# A nanobody against an HxlR-family regulator

## The starting design

The starting design was a 116-residue nanobody modelled against a bacterial transcriptional regulator of the HxlR family. All structures and outcomes here are computational predictions, with each effect on binding computed rather than measured in an experiment.

Target: MTKKDKSAYCPVDYAFQRIGGKYKGRILWYLKDGIMRYGELKRIVEGITPKMLTQTLRELESDELIRRKVYKEVPPRVEYRLSETGKELVPFIDQMRIWGEKQMALD

Starting nanobody: QVQLQESGGGLVQPGGSLRLSCAASGDVSSILMLGWYRQSPGKQRELVATILSDGDTPHVYSVKGRFTISRENAKNAWYLQMNSLKPEDTGVYYCHALLKLLKESWGQGTQVTVSS

The two are predicted to dock like this:
């Protein structure tokens, strides 16, 4: 049994287990526009700590939503991109953004 | 809230060069990353190059070192230098800005035609 077995029973819950939380949707959205290095993600995701970024990227990679590539250089260059599965989530994230914008305007 | 205006497109012979410009206006402080995309006839729009607004490391895609993206902070302008142009580079080139709050903005596009 995995940490996600209960959530795999409901397709909506399955989806939120993979994209839920403060940073995953934002990172997936930023990666829609190409490859980013760790430091670039750290700069573009306002307020994220290195610990949270590293943990979030590991989770996204484990769920096969992003791919990590390490180039042998000094210092090593690490790049992240969307997987094909991760690309499929971009329209959903865009719709959540649109809905959120409407709700924030009511505040 | 951010407006982008491309310029510099045109007709050029194979092997030639062009420099595309993208001028940003409006809430330019909200720009996180700029990119150039292109759409060739009969193909989907594709990413060409990106650069973070406060970074100095560009990313260039699928043009094997022939293109360079750069920025000029004083003018809120970004450039795509295109060298050694080939007929397959023909298409409409769009400036794109990724903004805070997951927003984005697109220019209207500028035509680049590489033909003998």

Numbering is sequential along each chain, and substitutions always refer to the nanobody.

In CDR1, L32 rested against target Y30 and I44, and M33 against target D33. Framework Y37 hydrogen-bonded to target D33, and Y61 to the backbone of target I35. CDR2 faced target E40 and R43: L52 touched both, H59 hydrogen-bonded to the glutamate, and D54 paired with the arginine. In CDR3, L98 met target Y30, L102 lay among target R26, W29, Y30 and R97, and K103 and E104 formed salt bridges with target E101 and K32, respectively.

## CDR1 and CDR3 around target Y30

L32→R/L101→G scored far below the start. The mutant could not be placed reliably, so any explanation is an inference. Arginine brought charge to the nonpolar contact with target Y30 and I44, while glycine removed a CDR3 side chain that had only grazed target R97.

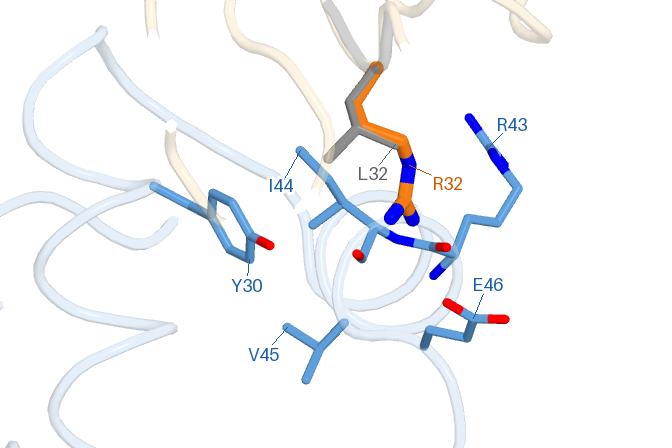
L32→R overlaid on the earlier pose near target Y30 and I44, with the old side chain gray, the new one orange and target residues blue. These views use one predicted model apiece and draw its polar contacts as dashes; a bond that most other predictions lack is treated as absent in the text.

L32→T/G55→A/L98→E/L102→F brought a large predicted loss and no dependable binding geometry. All three leucines had touched target Y30, and making two of them polar may have spoiled that packing. G55, in CDR2, had been marginal.

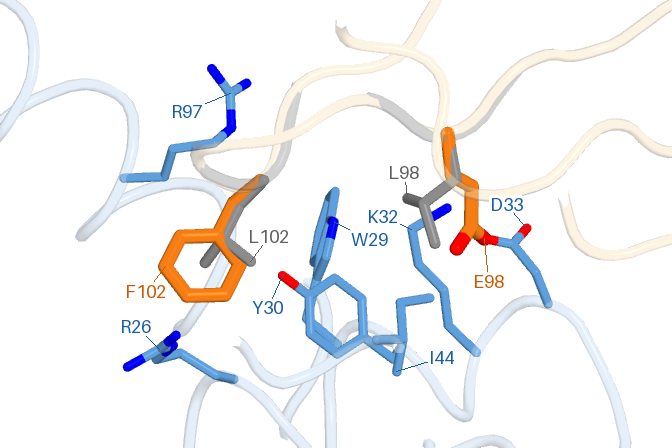
L102→F and L98→E overlaid on the earlier pose near target R26, W29, Y30 and R97.

D56→E/T57→P/L98→V/L102→D was favored by the calculation and became the best design so far. D102 traded leucine's broad contact for a salt bridge with target R26 and a hydrogen bond to target Y30, plausible partners for a carboxylate. V98 touched target Y30 and D33, while E56 and P57 remained peripheral. Elsewhere, M33 reached target I44 and E104 reached target W29, though L32 left target Y30. No single substitution could be credited.

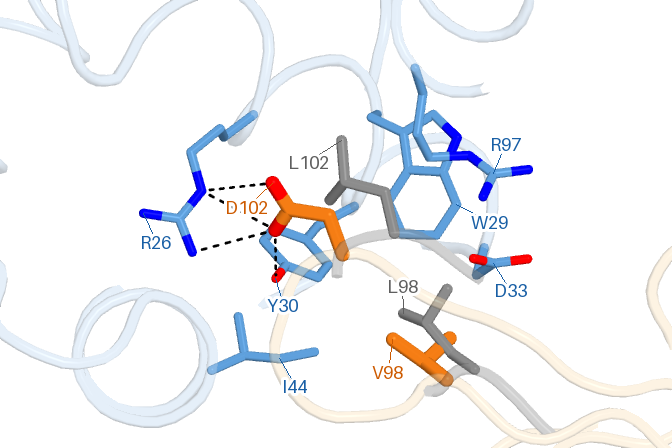
L102→D and L98→V beside target R26, W29, Y30 and D33.

## CDR2 beside target E40 and R43

With L52→Y/E56→H, the modelled interaction got much weaker than in that new best design, and the placement was uncertain. Tyrosine may have crowded leucine's spot against target E40, and histidine removed an acid near target R43.

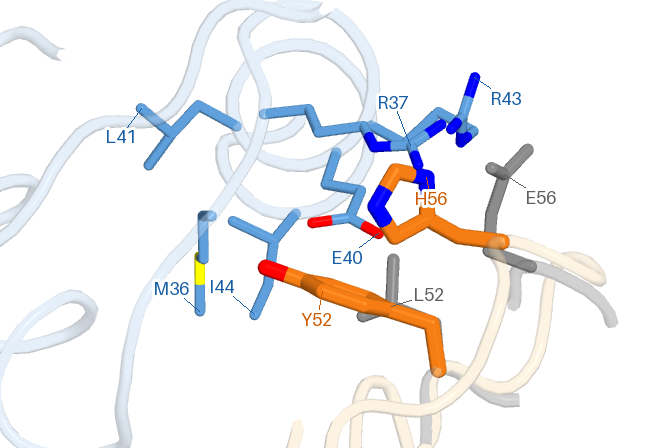
L52→Y and E56→H overlaid on the earlier pose near target E40 and R43.

The predicted effect of L52→I/D54→S/E56→N/H59→N was strongly negative, with no trustworthy pose. The mutant lacked both the acid that had paired with target R43 and the histidine that had bonded to target E40, probably leaving those charges less well matched.

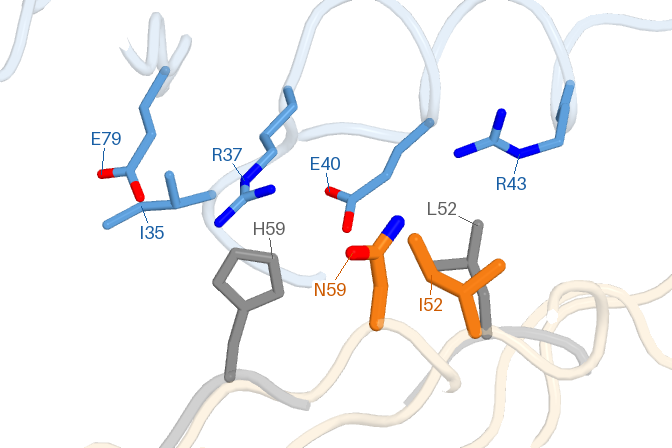
H59→N and L52→I overlaid on the earlier pose near target R37, E40 and R43.

L52→F/D54→L/E56→Y/E104→P was heavily disfavored by the calculation and found no settled position. It removed acids from two regions: D54 had paired with target R43, and E104 by now with target K32 and R97. The replacements could form no such salt bridges.

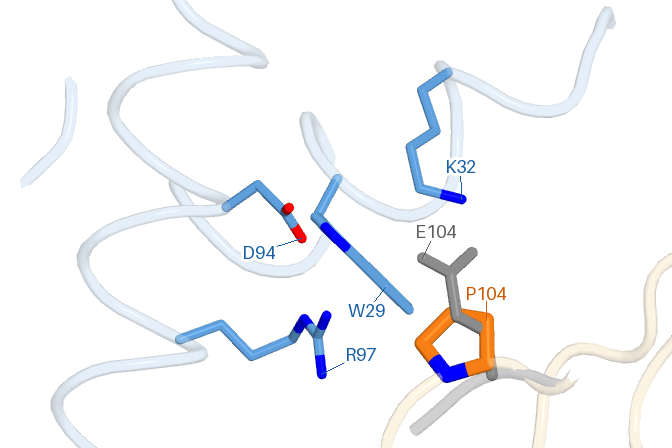
E104→P overlaid on the earlier pose near target W29, K32 and R97.

L52→F/E56→D/K100→R/D102→A scored far below the best design so far. In a shifted pose, F52 touched target E40 and R43, D56 paired with that arginine, and R100 paired with target E46. However, A102 lost aspartate's bonds to target R26 and Y30, and framework Y37 lost its hydrogen bond to target D33. The new salt bridges apparently did not compensate.

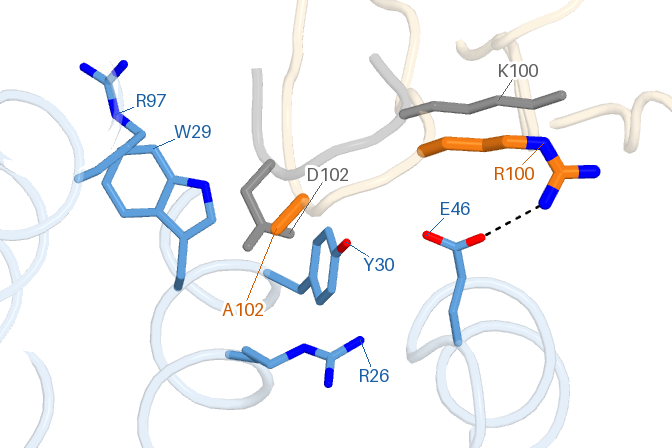
D102→A and K100→R with target R26, Y30 and E46.

## Contacts across the three loops

For M33→Y/H59→F/V98→W/E104→Y, the predicted loss was large and the docking unreliable. Aromatic rings may have been too bulky where M33 and V98 had met target D33. The mutant also gave up H59's hydrogen-bonding ring and E104's charge.

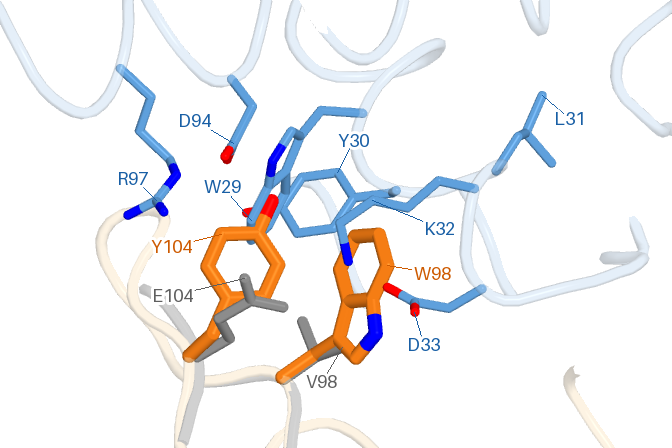
V98→W and E104→Y overlaid on the earlier pose near target W29, Y30, K32 and D33.

L32→W/L52→K/H59→R/K103→M made the modelled interaction much weaker and left the pose in doubt. Basic side chains might seem suited to target E40, but target R37 and R43 nearby could have repelled them. Tryptophan also added bulk where L32 had met target I44. K103 had by then been only a light contact.

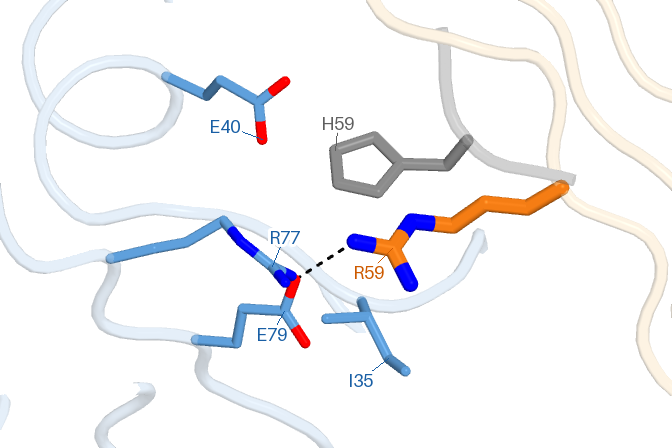
H59→R with target I35, E40, R77 and E79.

The calculation strongly disfavored T50→S/L99→M/D102→F/E104→D. Positions 50 and 99 stayed marginal. F102 exchanged aspartate's polar bonds for packing against target R26, W29, I93 and R97, plus a backbone hydrogen bond to the last. D104 still touched target W29 but no longer paired with target K32 or R97, suggesting that glutamate's extra length mattered.

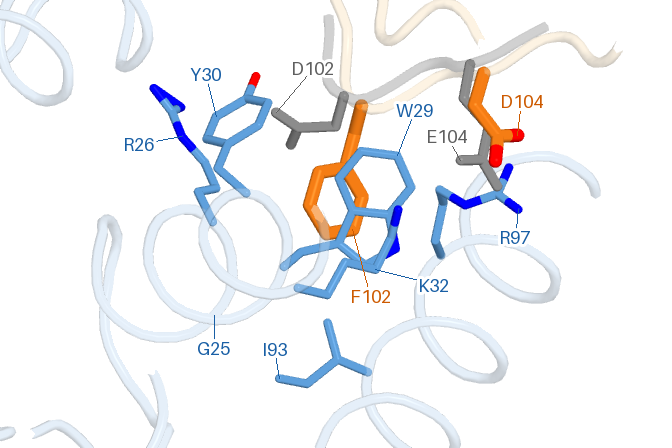
D102→F and E104→D among target R26, W29, K32, I93 and R97.

L32→A/K100→I had a strongly negative predicted effect. A32 still touched target I44, and I100 met target R43, where lysine had only brushed target E46. But the nanobody shifted, breaking D54's salt bridge to target R43 and H59's hydrogen bond to target E40. New CDR3 contacts seemingly could not replace these CDR2 bonds.

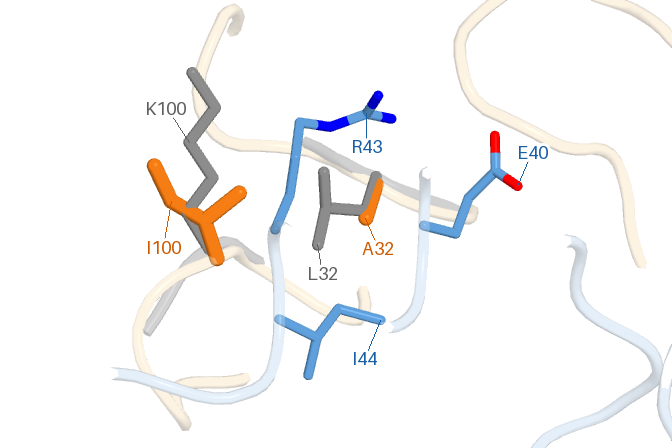
L32→A and K100→I near target E40, R43 and I44, with the old binder overlaid on the new pose.

## Positions 102 to 104 and the neighboring loops

D54→Q/K100→R/D102→N/K103→R scored far below the best design so far, without a credible pose. Neutral amides replaced the partners of target R43 and R26, a likely cost against these basic residues. The two lysines had made little contact.

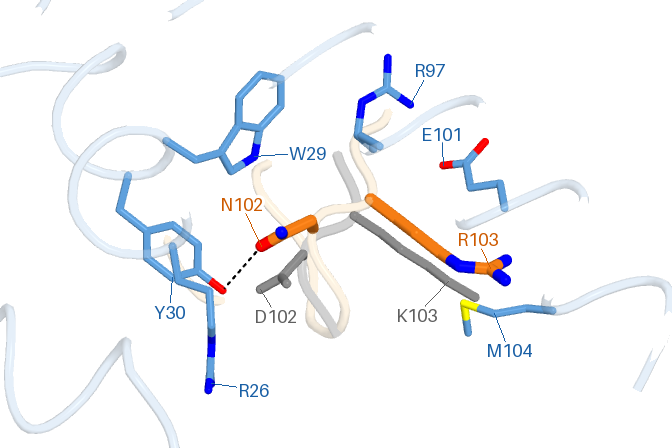
D102→N and K103→R near target R26, Y30, R97 and E101.

A large predicted loss followed E56→D/P57→R/K103→G/E104→T, and the orientation was unresolved. Only E104 had been firmly engaged, and threonine lacked the reach and charge to pair with target K32 and R97. Replacing proline and adding glycine may also have loosened the loops.

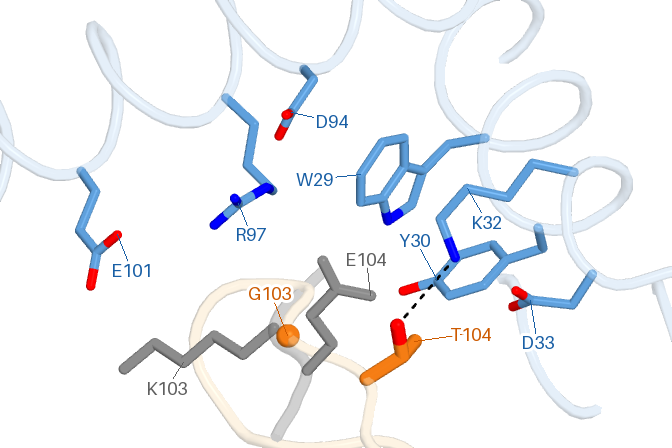
E104→T and K103→G near target W29, K32, R97 and E101.

Under D54→E/H59→T/D102→V/E104→L, the modelled interaction weakened sharply and no clear arrangement emerged. Position 54 stayed acidic, but CDR3 lost its salt-bridge partners for target R26, K32 and R97. Threonine was probably too short to reach target E40 as H59 had.

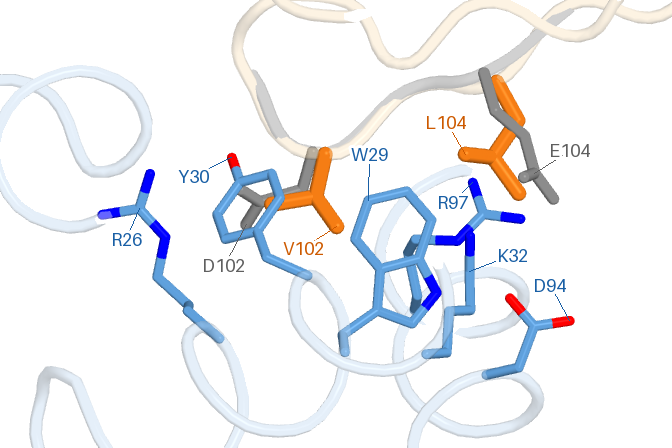
E104→L and D102→V overlaid on the earlier pose near target R26, W29, K32 and R97.

L32→G/T50→A/V98→A/E104→P was strongly disfavored by the calculation, and its placement was again unreliable. Trimming L32 and V98 presumably reduced packing against target I44 and Y30, while proline removed E104's charge. T50 had only skimmed target D33.

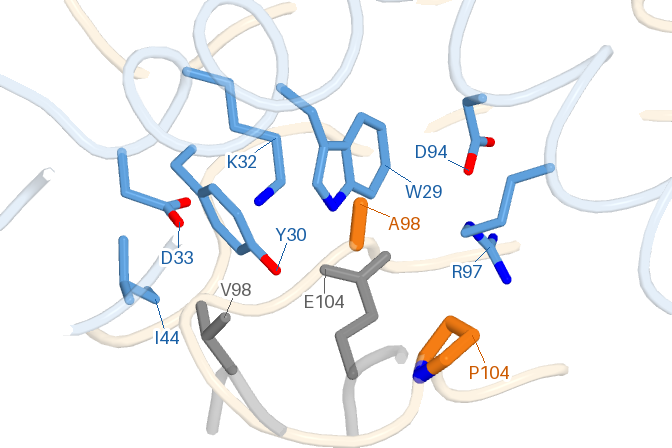
E104→P and V98→A near target W29, Y30, K32 and I44.

L32→I/L52→F/E56→D/K103→G gave a steep predicted loss, with no secure pose. The old contacts did not clearly explain it: E56 and K103 had been peripheral, and the leucines facing target I44 and E40 were replaced by other hydrophobic residues. Side-chain shape or loop flexibility may have mattered.

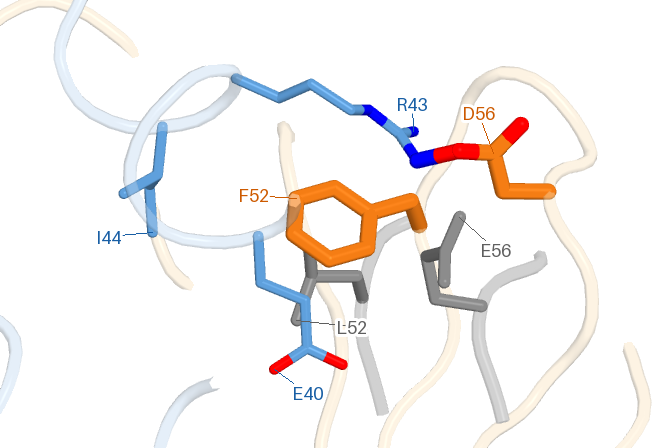
L52→F and E56→D near target E40, R43 and I44.

E56→D/D102→M produced a predicted gain and was carried forward. D56 formed a salt bridge with target R43 despite lying near the like charge of target E40. M102 gave up aspartate's side-chain bonds but nestled among target R26, W29, Y30 and R97, with a backbone hydrogen bond to the last. Its flexible, nonpolar chain plausibly suited the aromatic rings and arginine stems. H59 gained contact with target I35 and R37, while M33 left target I44. Neither substitution was tried alone.

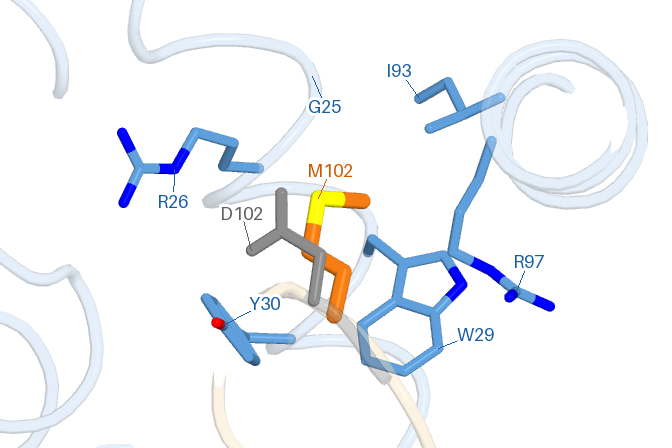
D102→M among target R26, W29, Y30 and R97.

## What the target wants from a binder

That mutant was the best overall and scored above the start, with a confidently modelled interface. Position 56 had returned to aspartate, leaving T57→P/L98→V/L102→M as the net change.

Final nanobody: QVQLQESGGGLVQPGGSLRLSCAASGDVSSILMLGWYRQSPGKQRELVATILSDGDPPHVYSVKGRFTISRENAKNAWYLQMNSLKPEDTGVYYCHAVLKLMKESWGQGTQVTVSS

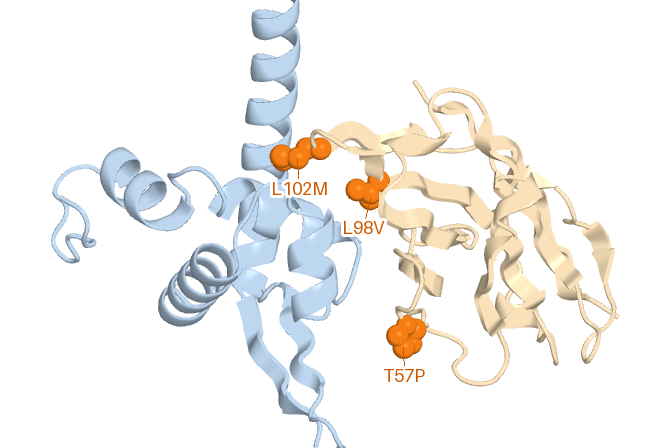
The final complex, with the target pale blue, the nanobody pale orange and side chains that differ from the start as orange spheres.

Every mutant combined substitutions, so preferences at single positions remain inferences. In CDR3, the predictions favor methionine at 102 against target R26, W29, Y30 and R97. Aspartate also served there, through polar bonds, whereas phenylalanine's packing did not rescue its mutant. They favor compact valine at 98 by target Y30 and D33, and glutamate at 104 to reach target K32.

In CDR2, they favor L52 and a hydrogen-bonding H59 at target E40, P57 against target R37, and an acid facing target R43, supplied by D56 in the final model. Nonpolar L32 and M33 and the framework tyrosines Y37 and Y61 completed the interface.

Every mutant that replaced nanobody L32, L52, D54, H59 or E104 scored far lower. The predictions therefore argue against changing those residues, against piling bulky rings into the interface, and against new contacts that come at the cost of the established pose.